# Reading a Helical Interface: A Minibinder on a PilZ Domain

The target is a PilZ domain-containing protein from Hydrogenovibrio, and the sequence shown may be one domain of it. PilZ domains are best known as sensors of the bacterial messenger cyclic di-GMP. Every structure and every binding outcome here is computed, not measured.

Target sequence: MLFNNPSVHTERAARVRGQTVTVDAVLTEISISGVVVISPKRASIGTRVEVFFEIPAKGYFRELSTTGFVEHFHSADNGFLLGIRFEDVPDEIKDYIQDFIDYKERLHQLGKKTHHKPDNS

Starting design, a 92-residue minibinder: QSEEEKKKIRKLIKKLVDLLSKLKEARKKGQKDKKLNKKISKVVKKLMKVVGDDDDAIEKAFFIEAIARGVKDIEEIEDFAMIFLKRIKAAQ

Backbone model:
């Protein structure tokens, strides 16, 4: 769960654009309402940022961007963990994110079956 | 599914993973991908004739290919499966 919506964990490149600087970050969690990134630079709670990332959705790699506010922040060993709540996400972008989440969950469940080598029951 | 059909499915999945890997590299380099998408569509059509709409069989084949490749980037294989399955459904 992330911002009261279903979420998935991932590890993929992202960029975060602040008021004065854009940094390369790692996207670690995504929901239709927001993301968690690990950033090399801190950002205060309430800071408005733009987040750029790529996910497979609806048959293609989709390069997406949306604005949001830093709602959570804390230091981590490999940078700063930022919880970013999206603002005014277009329905099309929500649909892409939801499609990605649905298939990530499906593939996760399939991995459990393959790993445990099910008996044909 | 017969052993002959399973072998054909594995062969088509290997070809598809190779094409999707090339597509990802072309996109990183900003290159045109029209030829690659055409080749992918041809493999998709062949695979649909053997498997039909058995999404679970297709997904298992992608994970089997991930294991065969040494699974250093399991998320990339998952991305390929997502793209492939959605393109199949969009083609119908």
């Amino acid at each position: 769960m992330l911002f009261n919506n279903p979420s998935v964990h991932t590890e993929r490149a992202a960029r975060v654009r602040g008021q004065t600087v854009t940094v390369d970050a790692v996207l670690t969690e995504i929901s239709i309402s927001g993301v968690v990134v690990i950033s090399p630079k801190r950002a205060s709670i309430g800071t408005r940022v733009e987040v750029f990332f790529e996910i497979p959705a609806k048959g293609y790699f989709r390069e997406l961007s949306t604005t949001g506010f830093v709602e959570h922040f804390h230091s981590a060993d490999n940078g700063f963990l930022l919880g970013i709540r999206f603002e005014d996400v277009p329905d099309e972008i929500k649909d892409y994110i939801q499609d990605f989440i649905d298939y990530k969950e499906r593939l996760h469940q399939l991995g459990k079956k393959t790993h445990h080598k099910p008996d044909n029951s | 599914q017969s052993e002959e059909e399973k072998k054909k499915i594995r062969k088509l999945i290997k070809k598809l993973v190779d094409l999707l890997s090339k597509l990802k590299e072309a996109r990183k380099k900003g290159q045109k991908d029209k030829k690659l998408n055409k080749k992918i569509s041809k493999v998709v059509k062949k695979l649909m004739k053997v498997v039909g709409d058995d999404d679970d069989a297709i997904e298992k084949a992608f994970f089997i290919e991930a294991i065969a490749r040494g699974v250093k980037d399991i998320e990339e294989i998952e991305d390929f499966a997502m793209i492939f399955l959605k393109r199949i459904k969009a083609a119908q």

The starting design is a bundle of helices, and helix 4 provides most of its contacts. Three regions of the interface are worth fixing in mind.

The first is a greasy patch on the target, made of Pro56, Tyr60 and Phe61 with Gly59 beside them. The binder's Ile83 sits on it, helped by Phe80 and Met82. The second is a run of positive charge: target residues Arg12, Lys104 and Arg106. The binder answers with acids: Glu75 pairs with Arg12 and Lys104, Glu78 with Lys104, Asp79 with Arg12, and Asp56 and Glu59 with Arg106. The third is an acidic spot at the target's Glu54, where the binder's Arg27 forms a salt bridge from helix 1 while also resting on Phe61.

Each step below is compared with the working design, meaning the best design so far. Before reading each outcome, try to guess it from the mutation's name.

## 1. Glutamate 78 to serine

Think of glutamate 78 to serine as a predicted downgrade to binding, of plain size. The working design stays as it was. In helix 4, Glu78 makes a salt bridge with the target's Lys104 and lies against Leu107. The model settles on no reliable placement for the serine. A likely reason for the loss is that serine is short and uncharged, so it cannot pair with the lysine.

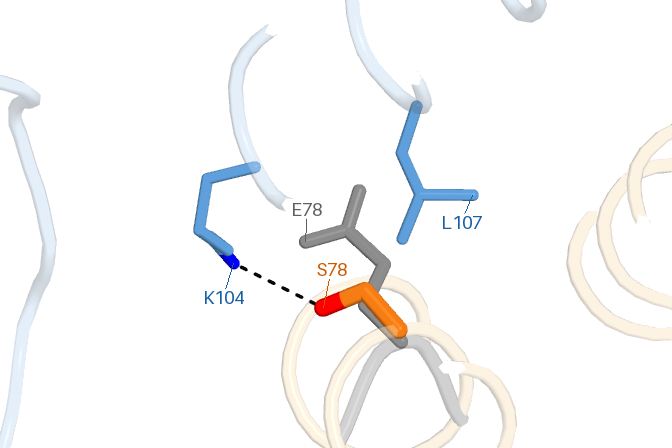
Glutamate 78 to serine beside target residues Lys104 and Leu107, with the old side chain in gray, the new one in orange and the target in blue. Here and below, any dashes link polar atoms that lie close in one sampled model; the text counts only contacts that most of the models share.

## 2. Isoleucine 83 to histidine

Isoleucine 83 to histidine is likely, relative to the working design, strongly detrimental to binding the target, and it is not kept. Ile83 in helix 4 touches Pro56, Gly59, Tyr60 and Phe61, the heart of the greasy patch. The histidine has no dependable modelled position. The probable cause is polarity: histidine is a poorer match than isoleucine for a largely hydrophobic surface.

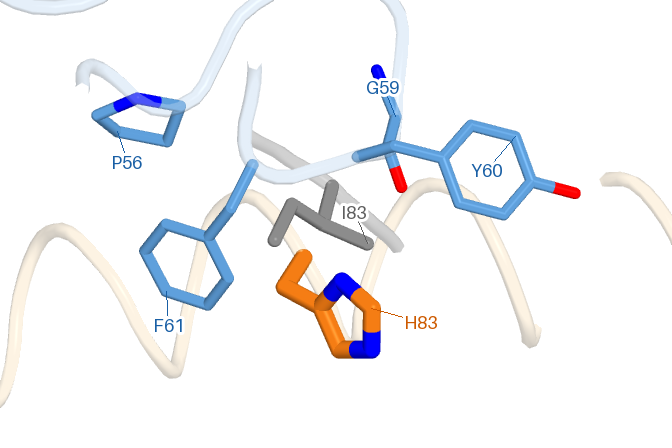
Isoleucine 83 to histidine, with target residues Pro56, Gly59, Tyr60 and Phe61.

## 3. Glutamate 78 to isoleucine, aspartate 79 to tryptophan

With glutamate 78 to isoleucine and aspartate 79 to tryptophan together, the binder likely ranks far below the working design, which carries on unchanged. The original pair are neighboring acids in helix 4: Glu78 pairs with the target's Lys104, and Asp79 pairs with Arg12 while touching Pro56 and Phe61. Neither replacement is placed with confidence. Both are uncharged, so two salt bridges are presumably forfeited, though the step cannot say which matters more.

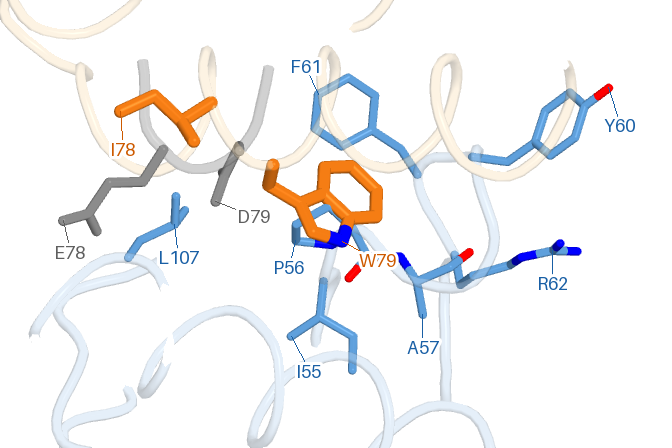
Glutamate 78 to isoleucine and aspartate 79 to tryptophan, laid onto the earlier design's pose, near target residues including Arg62, Pro56, Phe61 and Leu107.

## 4. Phenylalanine 63 to tryptophan, aspartate 79 to serine

The effect of phenylalanine 63 to tryptophan with aspartate 79 to serine on binding, judged against the working design, is a large predicted reduction. Neither mutation is carried forward. Phe63, in helix 3, rests on the target's Leu107 and Leu110, while Asp79 pairs with Arg12. The new side chains have no trustworthy pose. Serine's lack of charge may well contribute, but the tryptophan's share remains unknown.

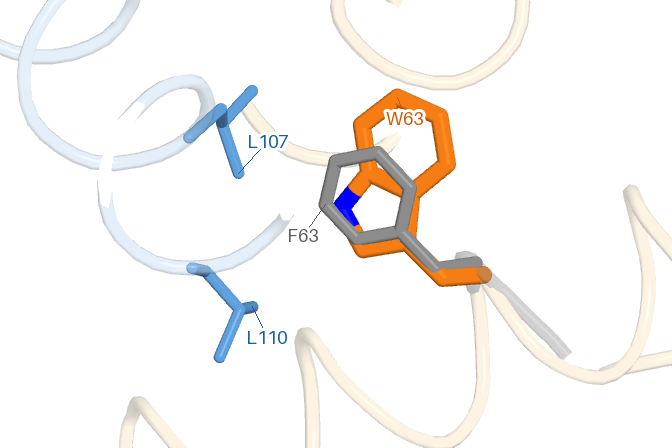
Phenylalanine 63 to tryptophan, laid onto the earlier design's pose, with target residues Leu107 and Leu110.

## 5. Serine 21 to tryptophan, lysine 86 to tyrosine

Think of serine 21 to tryptophan plus lysine 86 to tyrosine as a large predicted upgrade to binding. Both mutations enter the working design. Position 21, in helix 1, has no steady target contact before or after. At position 86, in helix 4, the lysine lies against the target's Lys58 and pairs with Asp99; the tyrosine gives up that salt bridge and covers Lys58 and Gly59. One plausible benefit is removing a positive charge from beside Lys58. Some contacts from Glu59 and Phe63 disappear, and the pair's gain cannot be divided between its members.

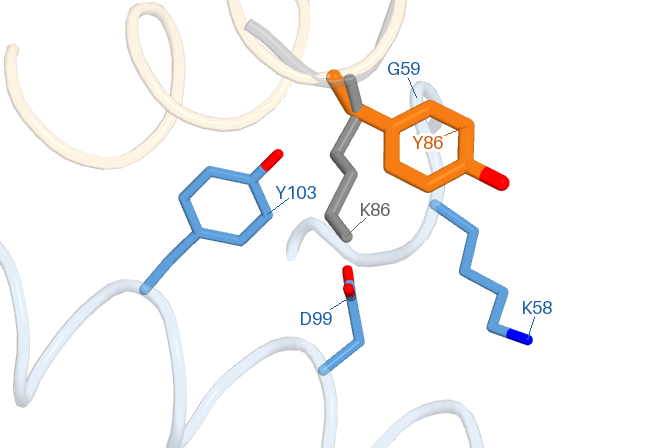
Lysine 86 to tyrosine, with target residues Lys58, Gly59, Asp99 and Tyr103.

## 6. Tyrosine 86 to leucine, arginine 87 to tyrosine

Tyrosine 86 to leucine and arginine 87 to tyrosine are likely, relative to the working design, strongly detrimental to binding the target, so Tyr86 and Arg87 both stay. Tyr86 covers Lys58 and Gly59, and Arg87 hydrogen-bonds to the backbone of Gly59. No confident position emerges for either newcomer. Leucine lacks an aromatic ring and tyrosine lacks arginine's charge; either change could hurt, and the step does not separate them.

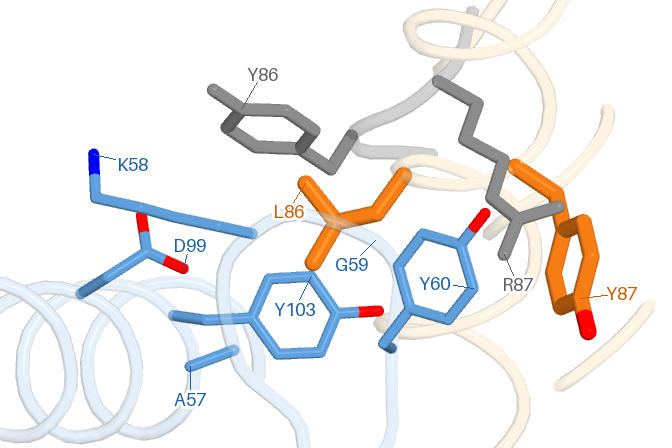
Tyrosine 86 to leucine and arginine 87 to tyrosine, near target residues including Lys58, Gly59, Tyr60 and Asp99.

## 7. Lysine 24 to isoleucine, asparagine 37 to serine

With lysine 24 to isoleucine and asparagine 37 to serine, the binder likely ranks below the working design, and neither mutation is kept. Lys24 is in helix 1 and Asn37 in helix 2. Neither position holds a steady target contact before or after, so the contacts do not explain this result.

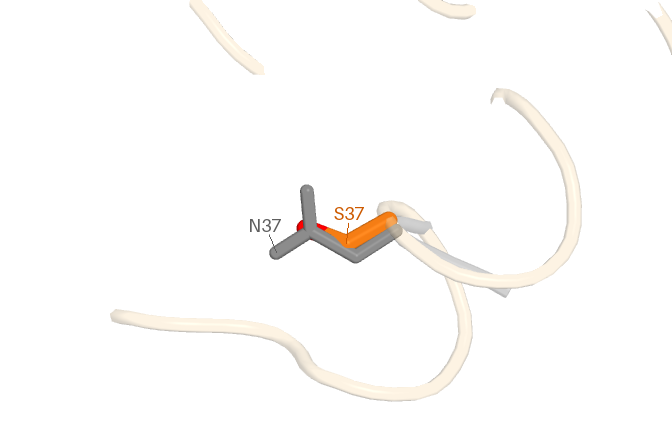
Asparagine 37 to serine, with the old binder laid onto the new pose and no target residue close enough to be drawn.

## 8. Leucine 85 to valine

The effect of leucine 85 to valine on binding, judged against the working design, is a predicted improvement, and the valine is carried forward. This helix 4 position touches the target's Tyr103 with either side chain. Elsewhere, the binder's Leu23 gains a contact with Phe61. Valine is smaller but still hydrophobic, so it may simply fit better beside the tyrosine.

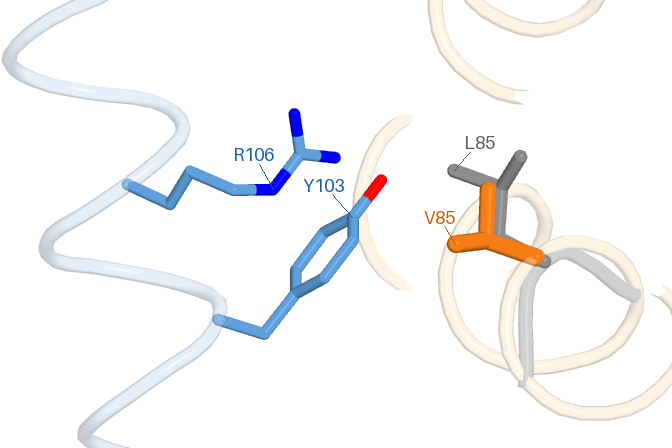
Leucine 85 to valine, with target residues Tyr103 and Arg106.

## 9. Arginine 10 to glutamate, arginine 87 to histidine

Think of arginine 10 to glutamate together with arginine 87 to histidine as a predicted downgrade to binding. The working design keeps both arginines. Position 10, in helix 1, has no steady target contact either way. His87 retains the hydrogen bond to the backbone of Gly59 and even adds contacts with Gly59 and Tyr60, while Leu23 loses its touch on Phe61. The local contacts look sound, so they do not account for the drop.

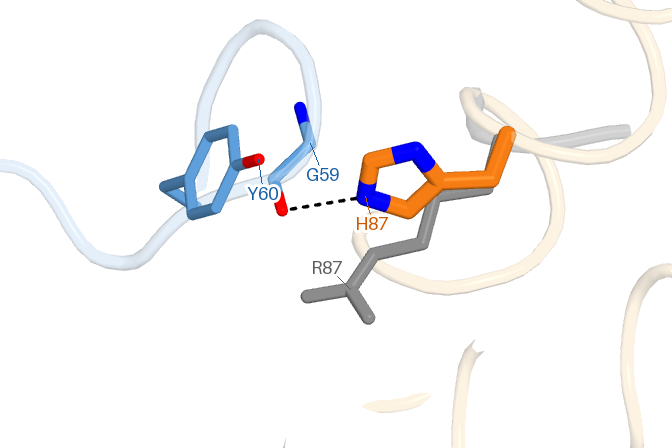
Arginine 87 to histidine, with target residues Gly59 and Tyr60.

## 10. Arginine 27 to methionine, aspartate 56 to tryptophan

Arginine 27 to methionine and aspartate 56 to tryptophan are likely, relative to the working design, strongly detrimental to binding the target, and both are dropped. In the working design Arg27 forms salt bridges with Glu54 and Glu63 and rests on Phe61; Asp56, in helix 3, pairs with Arg106. Met27 keeps only the Phe61 contact, and Trp56 touches Leu110 instead. The lost charge pairing at both sites is a reasonable explanation, with the blame shared.

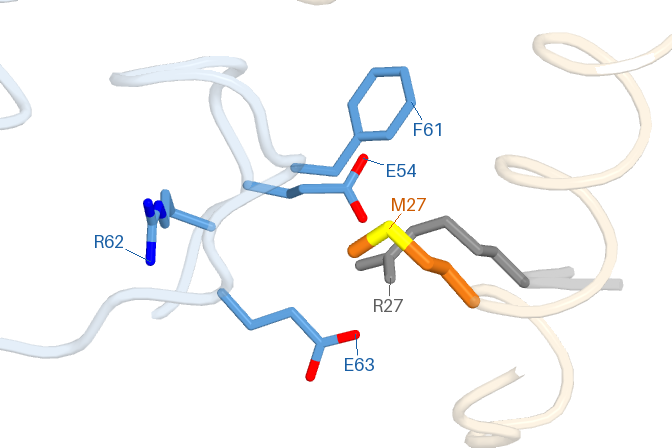
Arginine 27 to methionine, with target residues Glu54, Phe61, Arg62 and Glu63.

## 11. Glutamate 78 to leucine, alanine 81 to histidine

With glutamate 78 to leucine and alanine 81 to histidine, the binder likely ranks far below the working design, which is retained. Leu78 still touches Leu107, and its backbone hydrogen-bonds to Tyr103, but the salt bridge with Lys104 is gone. Ala81 makes only slight contact with Tyr103, whereas His81 hydrogen-bonds to it and lies against it. Meanwhile Glu59 loses its own hydrogen bond to Tyr103. The new contacts apparently do not repay the lost charge pair.

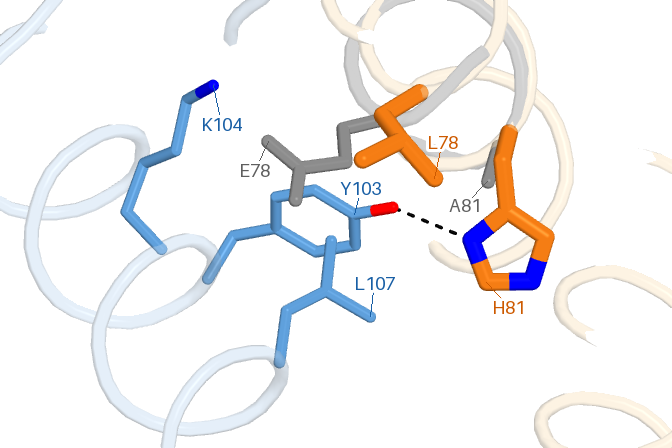
Glutamate 78 to leucine and alanine 81 to histidine, with target residues Tyr103, Lys104 and Leu107.

## 12. Glutamate 76 to arginine

The effect of glutamate 76 to arginine on binding, judged against the working design, is predicted to be neutral, and the glutamate is kept. Glu76, in helix 4, has no steady target contact. Arg76 hydrogen-bonds to the backbone of Glu11 but brings its positive charge close to the target's Arg12. Attraction and repulsion may roughly cancel.

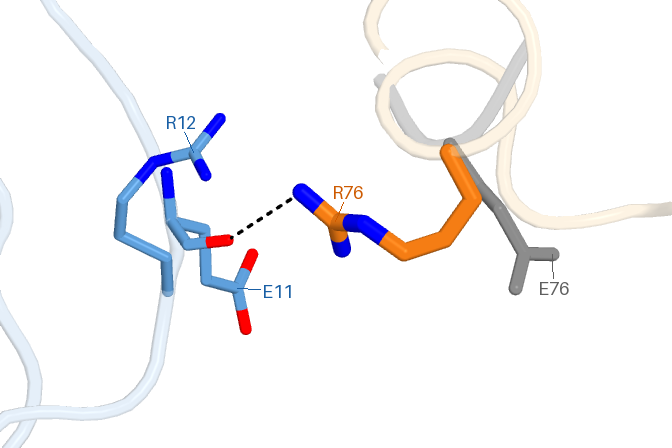
Glutamate 76 to arginine, with target residues Glu11 and Arg12.

## 13. Arginine 27 to glutamine

Think of arginine 27 to glutamine as a large predicted downgrade to binding; the arginine remains. This time position 27 changes alone. Gln27 still lies on Phe61 and hydrogen-bonds to its backbone, yet both salt bridges, to Glu54 and Glu63, vanish. Glutamine is polar but uncharged, which suggests that the positive charge is what this acidic spot rewards.

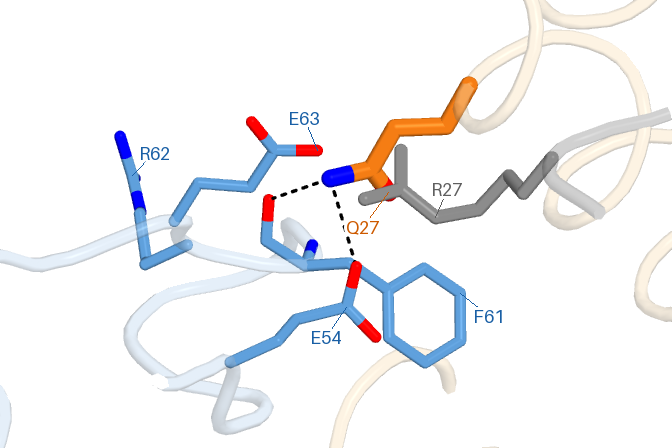
Arginine 27 to glutamine, with target residues Glu54, Phe61, Arg62 and Glu63.

## 14. Arginine 10 to glutamate, methionine 82 to isoleucine

Arginine 10 to glutamate and methionine 82 to isoleucine are likely, relative to the working design, beneficial for binding the target, and both are carried forward. Position 10 again makes no steady target contact. In helix 4, Ile82 touches the same residues as Met82 did: Pro56, Phe100 and Tyr103. Isoleucine's stiffer side chain may suit this hydrophobic site, but the pair's gain cannot be assigned to either mutation.

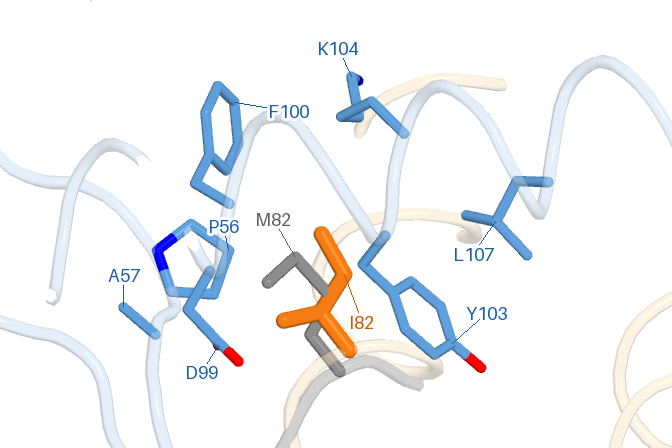
Methionine 82 to isoleucine, near target residues including Pro56, Phe100 and Tyr103.

## 15. Aspartate 79 to asparagine, valine 85 to threonine

With aspartate 79 to asparagine and valine 85 to threonine, the binder likely ranks far below the working design, so neither is adopted. Asn79 keeps a hydrogen bond to Arg12 and its contacts with Pro56 and Phe61, but loses the salt bridge. Thr85 still touches Tyr103. Farther off, Arg27 loses its salt bridge with Glu54 and its contact with Phe61. Asparagine's missing charge probably plays a part, alongside the more polar threonine.

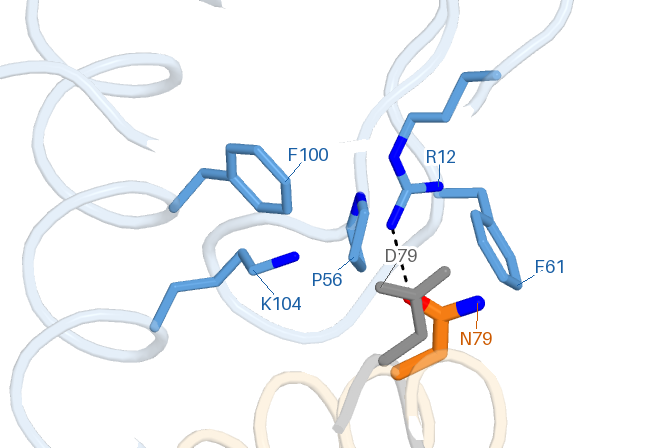
Aspartate 79 to asparagine, near target residues including Arg12, Pro56 and Phe61.

## 16. Phenylalanine 80 to tryptophan, lysine 89 to aspartate

The effect of phenylalanine 80 to tryptophan with lysine 89 to aspartate on binding, judged against the working design, is a large predicted reduction, and both are discarded. Trp80 still rests on Phe61. Asp89, where the lysine had no steady contact, now pairs with Arg106 and hydrogen-bonds to Tyr103. However, the whole pose shifts, and Arg27 loses both its salt bridge with Glu54 and its contact with Phe61. The new contacts seem to come at the expense of older ones.

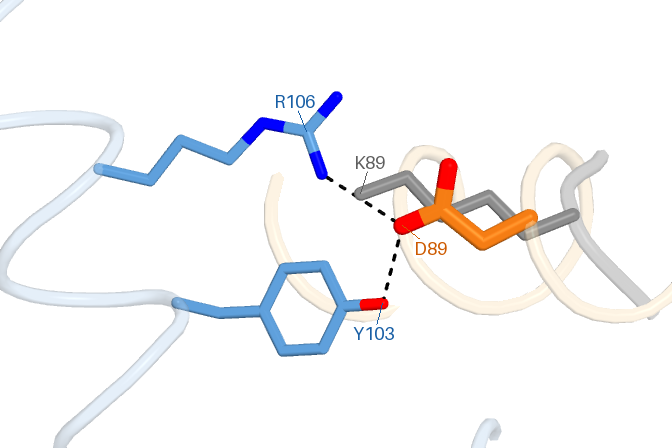
Lysine 89 to aspartate, with target residues Tyr103 and Arg106.

## 17. Aspartate 53 to glycine

Think of aspartate 53 to glycine as a predicted downgrade to binding, and the aspartate stays. The residue is in a loop and has no steady target contact in either form, so the interface does not explain the loss. Glycine is more flexible, and a looser loop is one possibility.

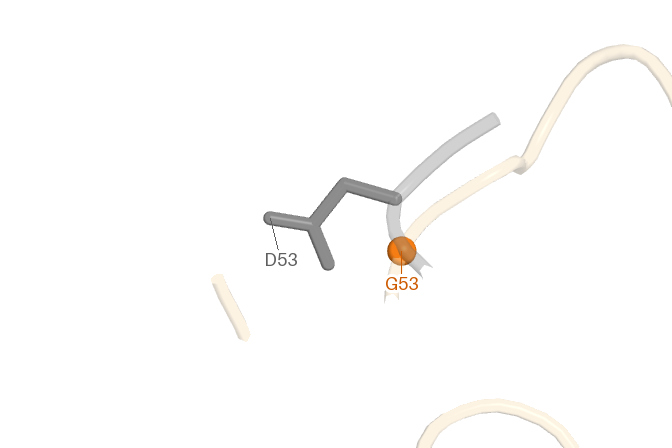
Aspartate 53 to glycine, with no target residue close enough to be drawn.

## 18. Isoleucine 64 to valine

Isoleucine 64 to valine is likely, relative to the working design, detrimental to binding the target, and it is set aside. This helix 3 residue makes no steady target contact before or after. The contacts offer no explanation for the loss of one small piece of hydrophobic bulk mattering here.

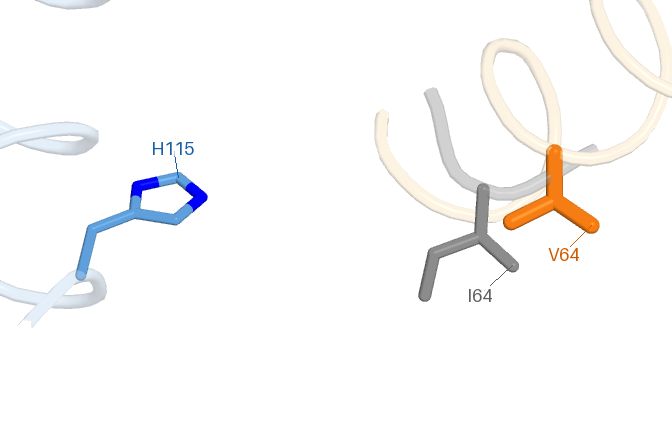
Isoleucine 64 to valine, with target residue His115.

## 19. Valine 51 to alanine, lysine 89 to aspartate

With valine 51 to alanine and lysine 89 to aspartate, the binder likely ranks far below the working design, and neither is kept. Position 51, in helix 2, has no steady target contact. Asp89 again pairs with Arg106 and hydrogen-bonds to Tyr103, the pose shifts again, and Arg27 again loses Glu54 and Phe61. The aspartate may be pulling the binder toward Arg106, but it has a partner mutation in both of its appearances.

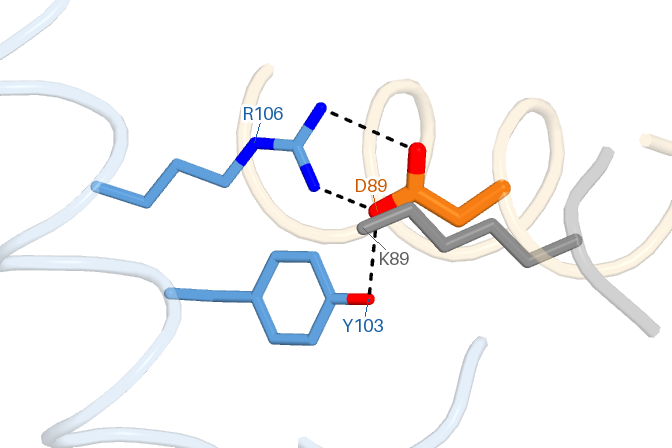
Lysine 89 to aspartate, paired here with valine 51 to alanine, with target residues Tyr103 and Arg106.

## The design that stands

The best design is the one from step 14. It differs from the start by arginine 10 to glutamate, serine 21 to tryptophan, methionine 82 to isoleucine, leucine 85 to valine and lysine 86 to tyrosine. It is predicted to bind far better than the starting design, and its modelled interface is confident.

Final design: QSEEEKKKIEKLIKKLVDLLWKLKEARKKGQKDKKLNKKISKVVKKLMKVVGDDDDAIEKAFFIEAIARGVKDIEEIEDFAIIFVYRIKAAQ

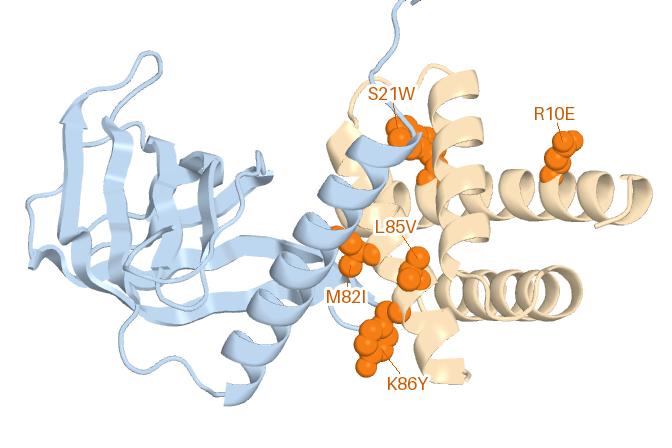
The whole final complex, with the target in pale blue, the binder in pale orange and the side chains that differ from the start as orange spheres.

## What this target wants from a binder

The predictions favor acids facing the target's positive run. Glu78 is the best supported: serine alone ranks worse, and isoleucine and leucine rank far worse in pairs. Asp79, opposite Arg12, loses heavily with tryptophan, serine or asparagine, though always with a partner mutation. Asp56, Glu59 and Glu75 make similar charge pairs, but are tested little or not at all.

At position 27, the predictions favor a positive charge facing Glu54 and Glu63. Glutamine alone is enough to cost a great deal.

Over Pro56, Tyr60 and Phe61, they favor a hydrophobic side chain at position 83, where histidine fares badly. Beside Tyr103, valine at 85 is preferred to leucine. Isoleucine at 82 and tyrosine at 86 belong to favorable pairs, so their individual credit stays open.

What to avoid, then, is trading a salt bridge for a neutral side chain, even one that keeps some contacts. Be wary, too, of new contacts that come with a shifted pose, as with aspartate at 89. Finally, positions away from the interface, such as 53 and 64, can still matter in the predictions, for reasons the contacts do not show.